The target is VCBS repeat-containing protein, and the binder is a small helical protein of 89 residues.

Target sequence: MKNLIIFCSILLIASTSKAQFKFLANNSSNQYKAKIFVDKCEGNACSGKATVIIYDKISDREIDTFHSEDLDFGLTETQNAKLGWLELGKYQTPLIFGDFNFDGFEDIAIRNGNNGAYSSPSYNVYLSSKDNKFVLNSELTKLASENLGMFDVDKKAKQIATHQKDGCCFDKTINYKYDAKSLLYEDSSVIEDSSIADNVTVITQKLVDGKMKRTVQKFKMKDYYNQ

Starting design: MRKRERITYEEMRVFQKYSGVFDRLHANIISKLRSGDEDPKAIFDSFSDEEIEILEKSFPDLIEALRENASLEKVREEIEDMVYNYFLR

The two are predicted to dock like this:
């Protein structure tokens, strides 16, 4: 009985380890290149458990290895991974490189399922430091997994933004900044509510001298959307 | 990054008027996809003939895929296009 259990376990492990599809991501970052290994590809899409290996682009030194429980991405007509395009659904890139905490080191977000709003893509976010060590950041991962897709990055303003939608007609954007201790805080938000009558209500909040200041504007829907 | 087409006043009025129907279609398709159900036509059992007519005008390719009992891959592609056009524009 013990020998049959061991034999079955060995067979299962061996059968799963060699059936991955490989893709290259050589042009998604100025600093890194990547190899993607994913369990399943059919038609013009890939999905499933995946391994991502990051290399220094110049030296080819292996930097780090990452795992995804569910890495979804589309394929080009030439069967290459669709990378660098940030749109919802099958076209949203499996890998996003950027400086998400504005410390001068390039970070990575790796797609991990479709757990965001409206089953939008969700990401595990890893921050690097000068030692090229990537560490999972739970707060940024939450922002990248509980909203409408990956957060936007404004490098010039050194801020990130999350997007949420409630039905057709209610949008919320939250802008975050980092304080002097590198802690993330909400700097401003905008609610755009077109759900009621022939009006658009825009509610803005902005942090001013330690207090959130709220402004409400109303527009005629025709004036708001035709411009 | 691809820029969103500007939504018009007329388009917003349609989305506002029929948001309940569109939200219910989206929820029903996502439930079917998560369960792995191979019968997309059964989604129509949840909608009146008038609601189906509205859906055909708004998302003709998605409704065609459901009627033809297309593969789950094709239905997934069409629901992703619906999400983009309805929720993100």
């Amino acid at each position: 009985m013990k020998n049959l259990i061991i034999f079955c376990s060995i067979l299962l492990i061996a059968s799963t380890s060699k059936a991955q599809f490989k893709f290259l991501a050589n042009n998604s970052s100025n600093q890194y290149k990547a190899k993607i290994f994913v369990d399943k590809c059919e038609g013009n899409a890939c999905s499933g458990k995946a391994t991502v290996i990051i290399y220094d682009k110049i030296s080819d030194r292996e930097i780090d290895t990452f795992h995804s429980e569910d890495l979804d991405f589309g394929l080009t007509e030439t069967q290459n991974a669709k990378l660098g395009w940030l749109e919802l659904g099958k076209y949203q890139t499996p890998l996003i490189f950027g400086d998400f905490n504005f410390d001068g080191f390039e970070d990575i977000a790796i797609r991990n399922g479709n757990n965001g709003a409206y089953s939008s893509p969700s990401y595990n976010v890893y921050l690097s430091s000068k030692d090229n060590k990537f560490v999972l950041n739970s707060e940024l991962t939450k922002l990248a997994s509980e909203n409408l897709g990956m957060f936007d990055v404004d490098k010039k303003a050194k801020q990130i933004a999350t997007h949420q939608k409630d039905g057709c007609c209610f949008d919320k954007t939250i802008n975050y900044k980092y304080d002097a201790k590198s802690l993330l805080y909400e700097d401003s938000s905008v609610i755009e509510d077109s759900s009621i009558a022939d009006n658009v209500t825009v509610i803005t909040q902005k942090l001013v001298d330690g207090k959130m200041k709220r402004t409400v504007q109303k527009f005629k829907m025709k004036d708001y959307y035709n411009q | 990054m691809r820029k969103r087409e500007r939504i018009t006043y007329e388009e917003m009025r349609v989305f506002q008027k029929y948001s309940g129907v569109f939200d219910r279609l989206h929820a029903n398709i996502i439930s079917k996809l998560r369960s792995g159900d191979e019968d997309p036509k059964a989604i129509f059992d949840s909608f009146s003939d008038e609601e189906i007519e509205i859906l055909e005008k708004s998302f003709p390719d998605l409704i065609e895929a459901l009627r033809e009992n297309a593969s789950l891959e094709k239905v997934r592609e069409e629901i992703e296009d619906m999400v983009y056009n309805y929720f993100l524009r």

Every structure and every change in binding described here was computed, not measured in a laboratory.

The first design carried two replacements: asparagine in place of Arg2, in the loop at the start of the binder, and tyrosine in place of Gln16, in the first helix. Computed binding went down, so the starting design remained the working design. Gln16 had used its side chain to hydrogen-bond with the backbone of the target's Ser194 and Ala197, while Arg2 had only grazed the target's Trp85 and Glu87. The new complex was modelled too uncertainly for its contacts to be read. Losing Gln16's polar contacts may have mattered, but the two replacements were not separated.

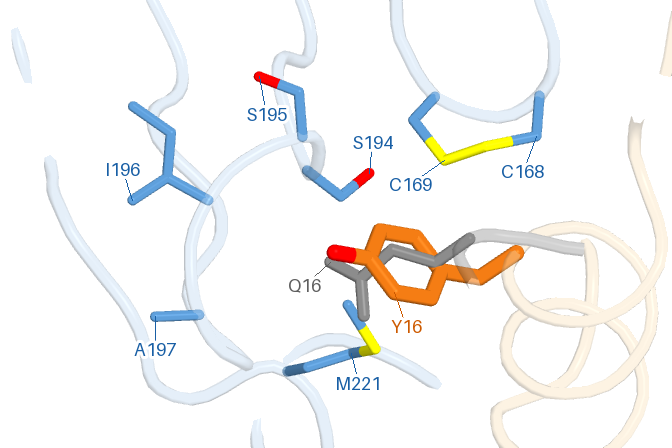
Tyrosine in place of Gln16 (old side chain gray, new one orange), with the target's Cys168, Cys169, Ser194, Ser195, Ile196, Ala197 and Met221 in blue. The close-ups each come from a single predicted structure, whose polar contacts are dashed; a bond that most other predictions lack is treated as absent in the text.

The second design put lysine in place of Met12 and arginine in place of Gln16, both in the first helix, and tyrosine in place of Leu88, near the end of the last helix. Computed binding went up, and this became the working design. Lys12 stayed against the target's Met221 and Tyr225 and added a salt bridge with Asp171, despite sitting near the like-charged Lys165. Arg16 kept the hydrogen bonds to the backbone of Ser194 and Ala197 and also covered Cys168 and Cys169. Tyr88 still lay against Leu88 and Leu148 of the target, and gained a hydrogen bond to Asp152. The added polar and charged contacts probably helped, though no single replacement can claim the gain.

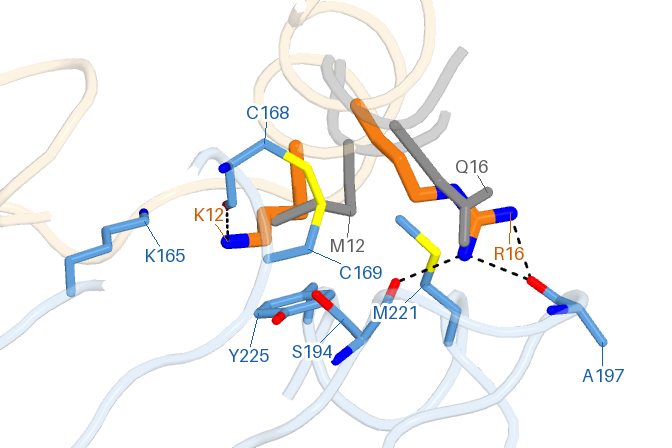
Arginine in place of Gln16 and lysine in place of Met12, with the target's Lys165, Cys168, Cys169, Ser194, Ala197, Met221 and Tyr225.

Next came methionine in place of Lys12 and tyrosine in place of His26, both in the first helix. Computed binding stayed about level, and the working design was kept. Met12 gave up the salt bridge with the target's Asp171 but still touched Met221 and Tyr225. Tyr26 remained against the target's Tyr118 without His26's hydrogen bond to that residue's backbone. The binder also shifted, and its Arg34 gained contacts with the target's Asn114 and Ser119. Those gains may have offset the losses, but the effects of the two replacements cannot be told apart.

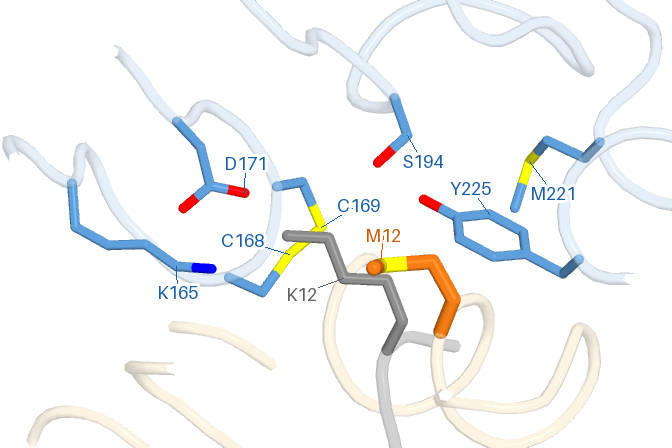
Methionine in place of Lys12, with the target's Lys165, Cys168, Cys169, Asp171, Ser194, Met221 and Tyr225.

The following design had one replacement, isoleucine in place of Phe87 in the last helix. Computed binding went up, and isoleucine was carried forward. Phe87 had rested on the target's Tyr118 and Lys165; Ile87 kept Tyr118 and reached Leu148 instead of Lys165. A smaller, aliphatic side chain may suit that greasy neighbor better. The gain came even though the binder shifted and His26 lost its hydrogen bond to the backbone of Tyr118.

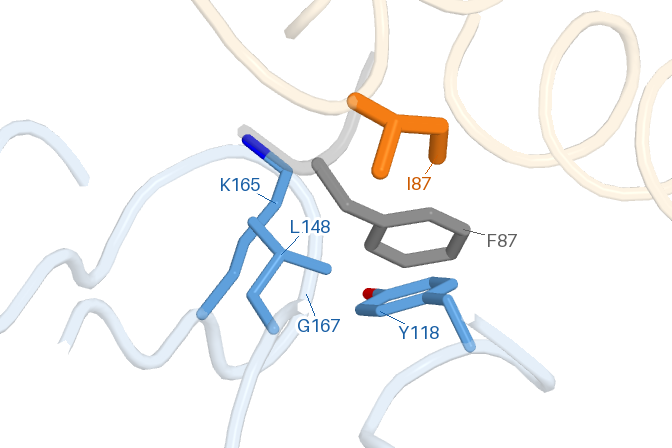
Isoleucine in place of Phe87, with the target's Tyr118, Leu148, Lys165 and Gly167.

Three replacements in the first helix were then made together: arginine for Tyr9, isoleucine for Lys12 and methionine for Arg16. Computed binding fell sharply, and the working design stood. Before the change, Tyr9 lay on the target's Met221 and Lys222, Lys12 bridged to Asp171, and Arg16 hydrogen-bonded to the backbone of Ser194 and Ala197. None of the three new side chains had a reliably modelled position. Isoleucine and methionine cannot replace the lost charged and polar contacts, a likely part of the cost, but the damage cannot be assigned to one position.

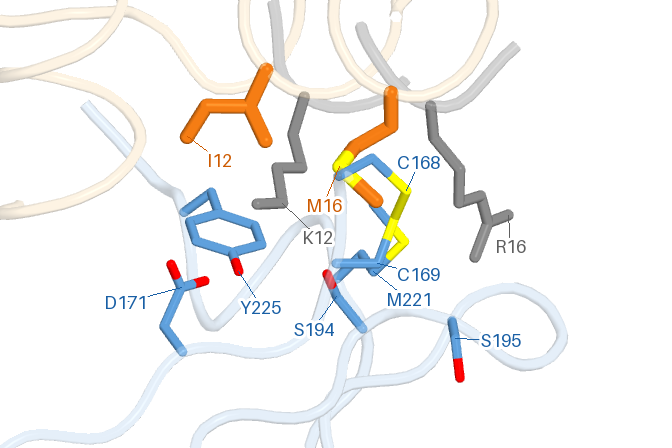
Methionine in place of Arg16 and isoleucine in place of Lys12, laid onto the earlier design's pose, with the target's Cys168, Cys169, Asp171, Ser194, Ser195, Met221 and Tyr225.

Another design placed aspartate at Glu73, in the last helix. Computed binding hardly moved, so glutamate stayed. Glu73 had sat against the target's Glu77, a neighbor of the same charge. The shorter aspartate made no lasting contact with the target, while the binder's Arg6 picked up the target's Tyr224. The lost contact was probably worth little, since it set two negative charges side by side.

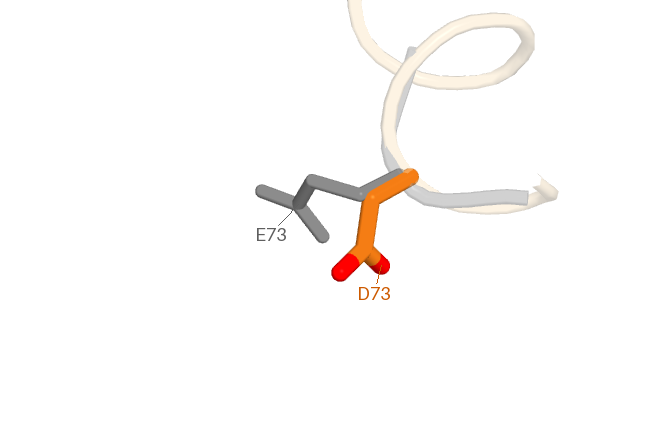
Aspartate in place of Glu73, with the old binder laid onto the new pose and no target residue close enough to be drawn.

The same position was then given glutamine in place of Glu73. Computed binding was again about level, and the working design did not change. Gln73 still touched the target's Glu77, now without the like charge. Removing that repulsion made no visible difference, which suggests it had cost little.

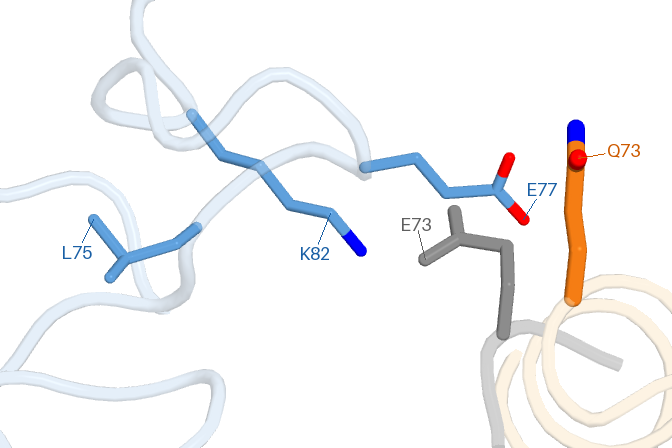
Glutamine in place of Glu73, with the target's Leu75, Glu77 and Lys82.

A further design paired asparagine in place of Met1, in the opening loop, with phenylalanine in place of Tyr9, in the first helix. Computed binding stayed about where it was, and neither replacement was kept. Position 1 had no steady contact before or after. Phe9 lay on the target's Met221 and Lys222 just as Tyr9 had, so the aromatic ring seems to be what counts in that contact. Arg16 also gained a salt bridge with the target's Asp198, without a clear benefit.

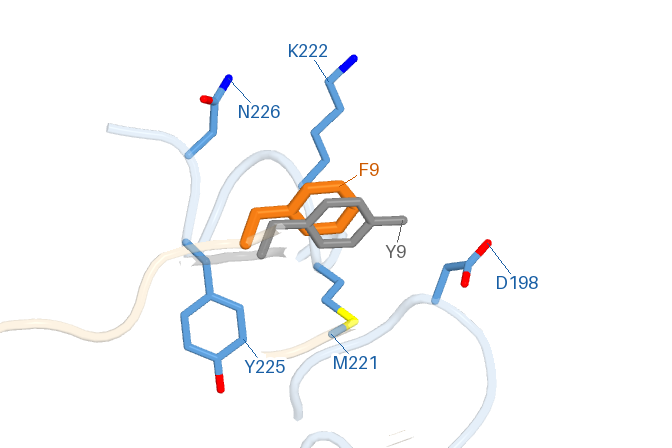
Phenylalanine in place of Tyr9, with the target's Met221, Lys222, Asp198, Tyr225 and Asn226.

The next design combined asparagine for Asp23 and glutamine for Ile30, both in the first helix, with serine for Arg76 in the last. Computed binding went down, and all three were dropped. Asp23 had made only slight contact with the target's Tyr118, and Asn23 made none that lasted. Ile30 had rested on Ser119, whereas Gln30 merely brushed Tyr118 and Ser119. Ser76 kept a faint touch on Lys82, where Arg76 had faced a like charge. Weaker contact at position 30 may have contributed, but these small changes do not clearly explain the drop.

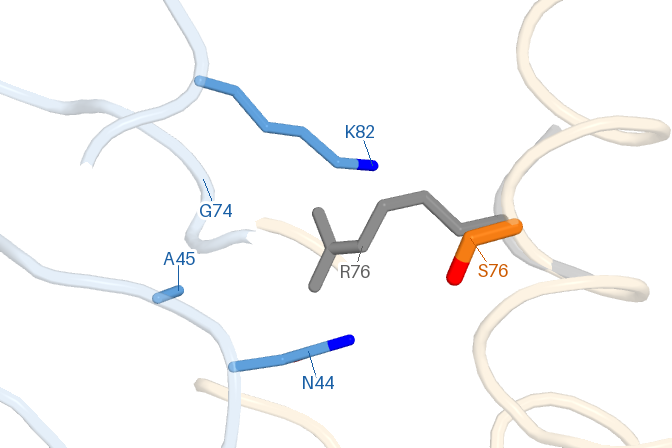
Serine in place of Arg76, with the target's Asn44, Ala45, Gly74 and Lys82.

Tyrosine in place of Arg34, in the first helix, was then joined with aspartate in place of Tyr86, in the last. Computed binding fell sharply, leaving the working design as it was. Arg34 had lain against the target's Asn114 and hydrogen-bonded to its backbone; Tyr34 held no steady contact. Asp86 settled against the target's Lys165, an attractive pairing of charges, yet the binder shifted and Ile87 lost Tyr118. The loss of Arg34 is a plausible cause, though this pair alone could not prove it.

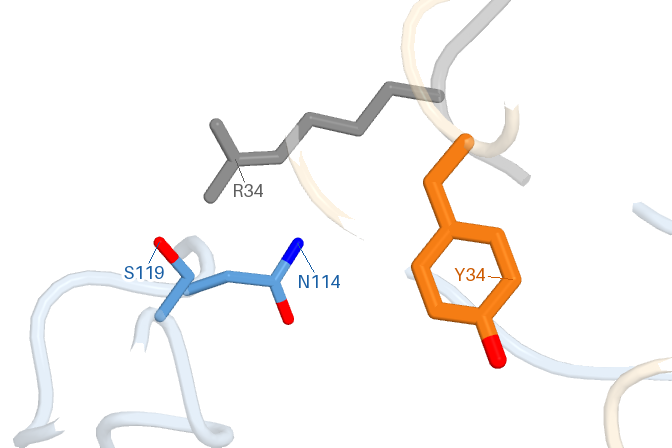
Tyrosine in place of Arg34, with the target's Asn114 and Ser119.

A lone replacement followed in the opening loop, arginine in place of Lys3. Computed binding was about the same, and lysine stayed. Lys3 had made no steady contact, and Arg3 only skimmed the target's Leu86. The positive charge was unchanged, so little difference would be expected.

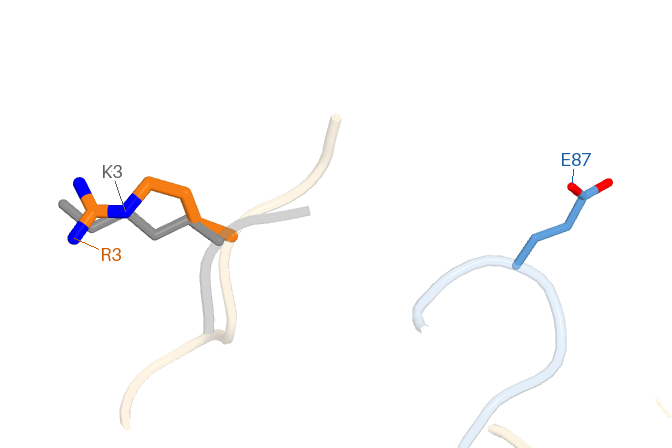
Arginine in place of Lys3, with the target's Glu87.

Position 34 came up again, this time alone, with leucine in place of Arg34. Computed binding dropped a long way, and arginine was retained. Leu34 made no steady contact with the target, and the binder shifted. Leucine has neither the charge nor the hydrogen-bonding ability that arginine had offered at Asn114, which probably accounts for much of the loss.

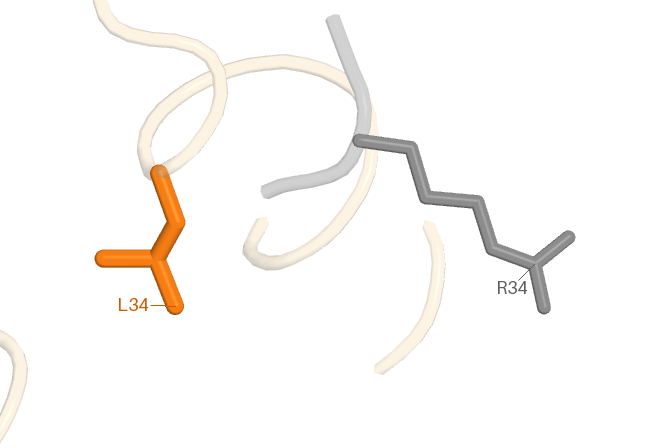
Leucine in place of Arg34, with the old binder laid onto the new pose and no target residue close enough to be drawn.

Phenylalanine in place of Glu73 made up the next design. Computed binding stayed roughly level, and the working design was kept. Phe73 touched far more of the target than Glu73 had, lying across Gly43, Asn44, Leu75, Thr76 and Glu77. Meanwhile, Lys12 lost its salt bridge with Asp171. The two changes may have cancelled, or neither may have mattered much.

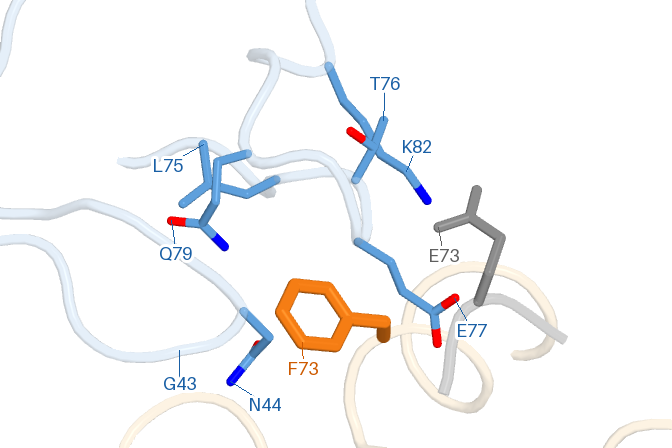
Phenylalanine in place of Glu73, with the target's Gly43, Asn44, Leu75, Thr76, Glu77, Gln79 and Lys82.

In the opening loop, phenylalanine then took the place of Arg2. Computed binding barely changed, and arginine remained. Arg2 had made no steady contact, while Phe2 lay against the target's Lys90 and Tyr91. Extra aromatic contact at this end of the binder brought no clear return, and the contacts do not say why.

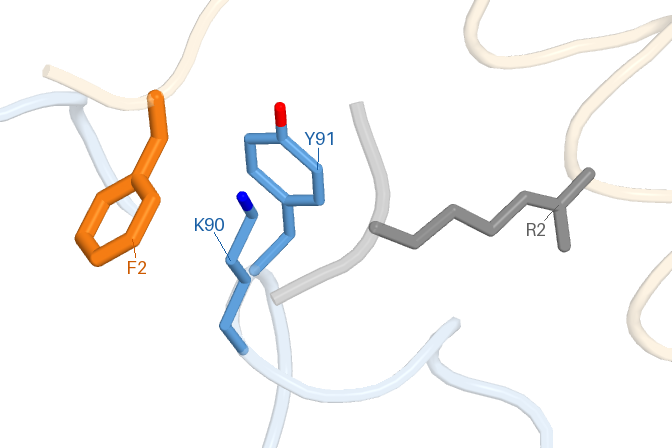
Phenylalanine in place of Arg2, with the old binder laid onto the new pose and the target's Lys90 and Tyr91.

Lysine in place of Tyr84, in the last helix, was the only replacement in the design after that. Computed binding went up, and lysine joined the working design. Both side chains touched the target's Leu88, so the local contact does not explain the gain. The binder shifted, however: Asp23 formed a hydrogen bond with the target's Tyr118 and Arg34 a salt bridge with Asp70, while Lys12 lost its bridge to Asp171. The new polar contacts may be the reason.

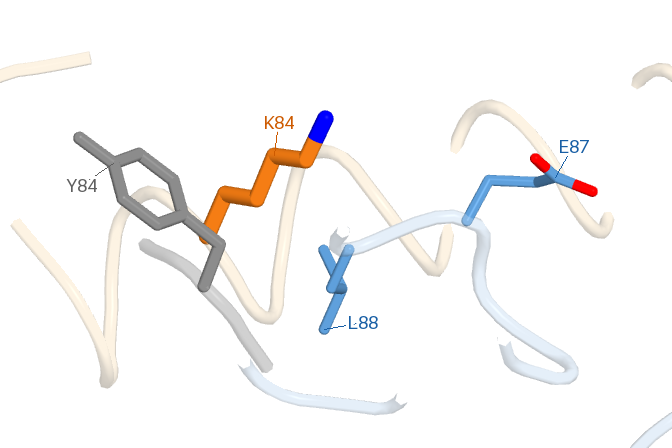
Lysine in place of Tyr84, with the target's Glu87 and Leu88.

Two neighbors in the first helix changed next: tyrosine replaced His26 and phenylalanine replaced Ala27. Computed binding went up, and both were carried forward. Tyr26 lay on the target's Tyr118 and hydrogen-bonded to its backbone, and Phe27 touched Tyr118 where Ala27 had made no steady contact. Arg34 exchanged its salt bridge with Asp70 for contacts with Asn114 and Ser119, although it now sat near the like-charged Arg111. More aromatic surface against Tyr118 probably helped, but the pair was not split here.

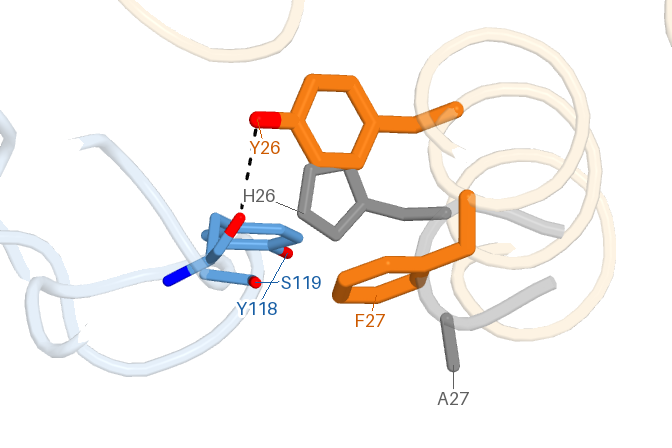
Tyrosine in place of His26 and phenylalanine in place of Ala27, with the target's Tyr118 and Ser119.

With Phe27 left in place, the next design restored histidine in place of Tyr26. Computed binding went down, so tyrosine stayed. His26 made the same kinds of contact with the target's Tyr118, so position 26 itself does not explain the drop. Elsewhere, Arg34 regained Asp70 but lost Asn114 and Ser119, which may be part of the answer.

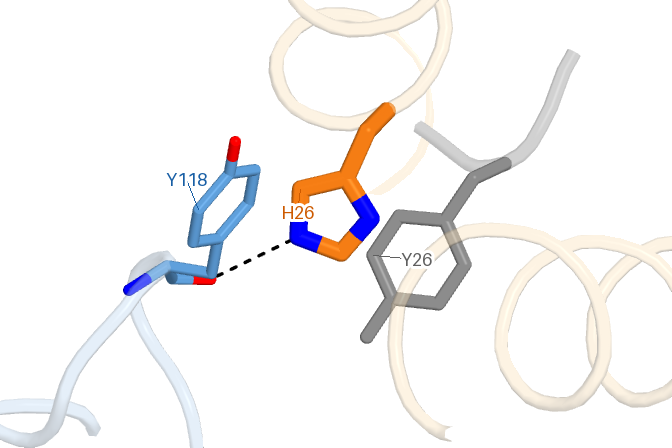
Histidine in place of Tyr26, with the target's Tyr118.

The best design overall was therefore the one with Lys12, Arg16, Tyr26, Phe27, Lys84, Ile87 and Tyr88, and its computed binding was far above that of the starting design.

Final design: MRKRERITYEEKRVFRKYSGVFDRLYFNIISKLRSGDEDPKAIFDSFSDEEIEILEKSFPDLIEALRENASLEKVREEIEDMVKNYIYR

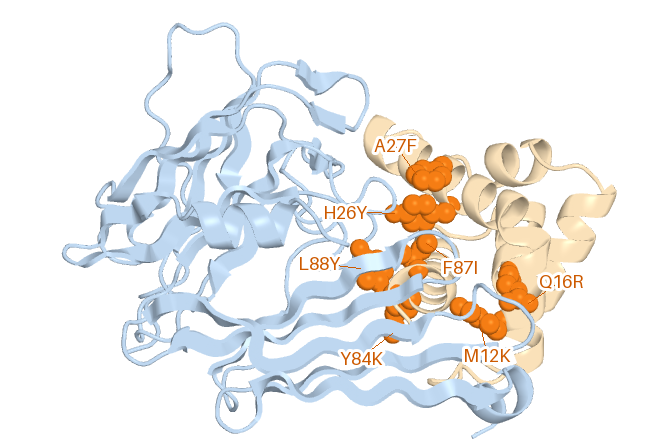
The whole final complex, with the target in pale blue, the binder in pale orange and the side chains that differ from the starting design as orange spheres.

The predictions favor a binder that meets this target mainly through its first helix, with support from the end of its last. Position 34 gives the clearest lesson: keep arginine, which can reach the polar loop around Asn114 and Ser119, since leucine alone brought a large predicted loss. Around the target's Tyr118, they favor tyrosine over histidine at 26, isoleucine over phenylalanine at 87 and, less certainly, phenylalanine at 27. Position 16 seems to want a long polar side chain that hydrogen-bonds to the backbone of Ser194 and Ala197; arginine and glutamine both did so, while tyrosine and methionine appeared only in designs that lost ground alongside other replacements. An aromatic ring suits position 9, where tyrosine and phenylalanine fared alike. At position 12, lysine is in the best design, but its bridge to Asp171 looks dispensable. Lysine at 84 is favored for reasons the contacts leave open, and tyrosine at 88 arrived only in company. Positions 2, 3 and 73 offered little: new contacts there brought no clear predicted gain. What to avoid, above all, is giving up the polar contacts of the first helix for greasy side chains, or judging a replacement by how much surface it touches.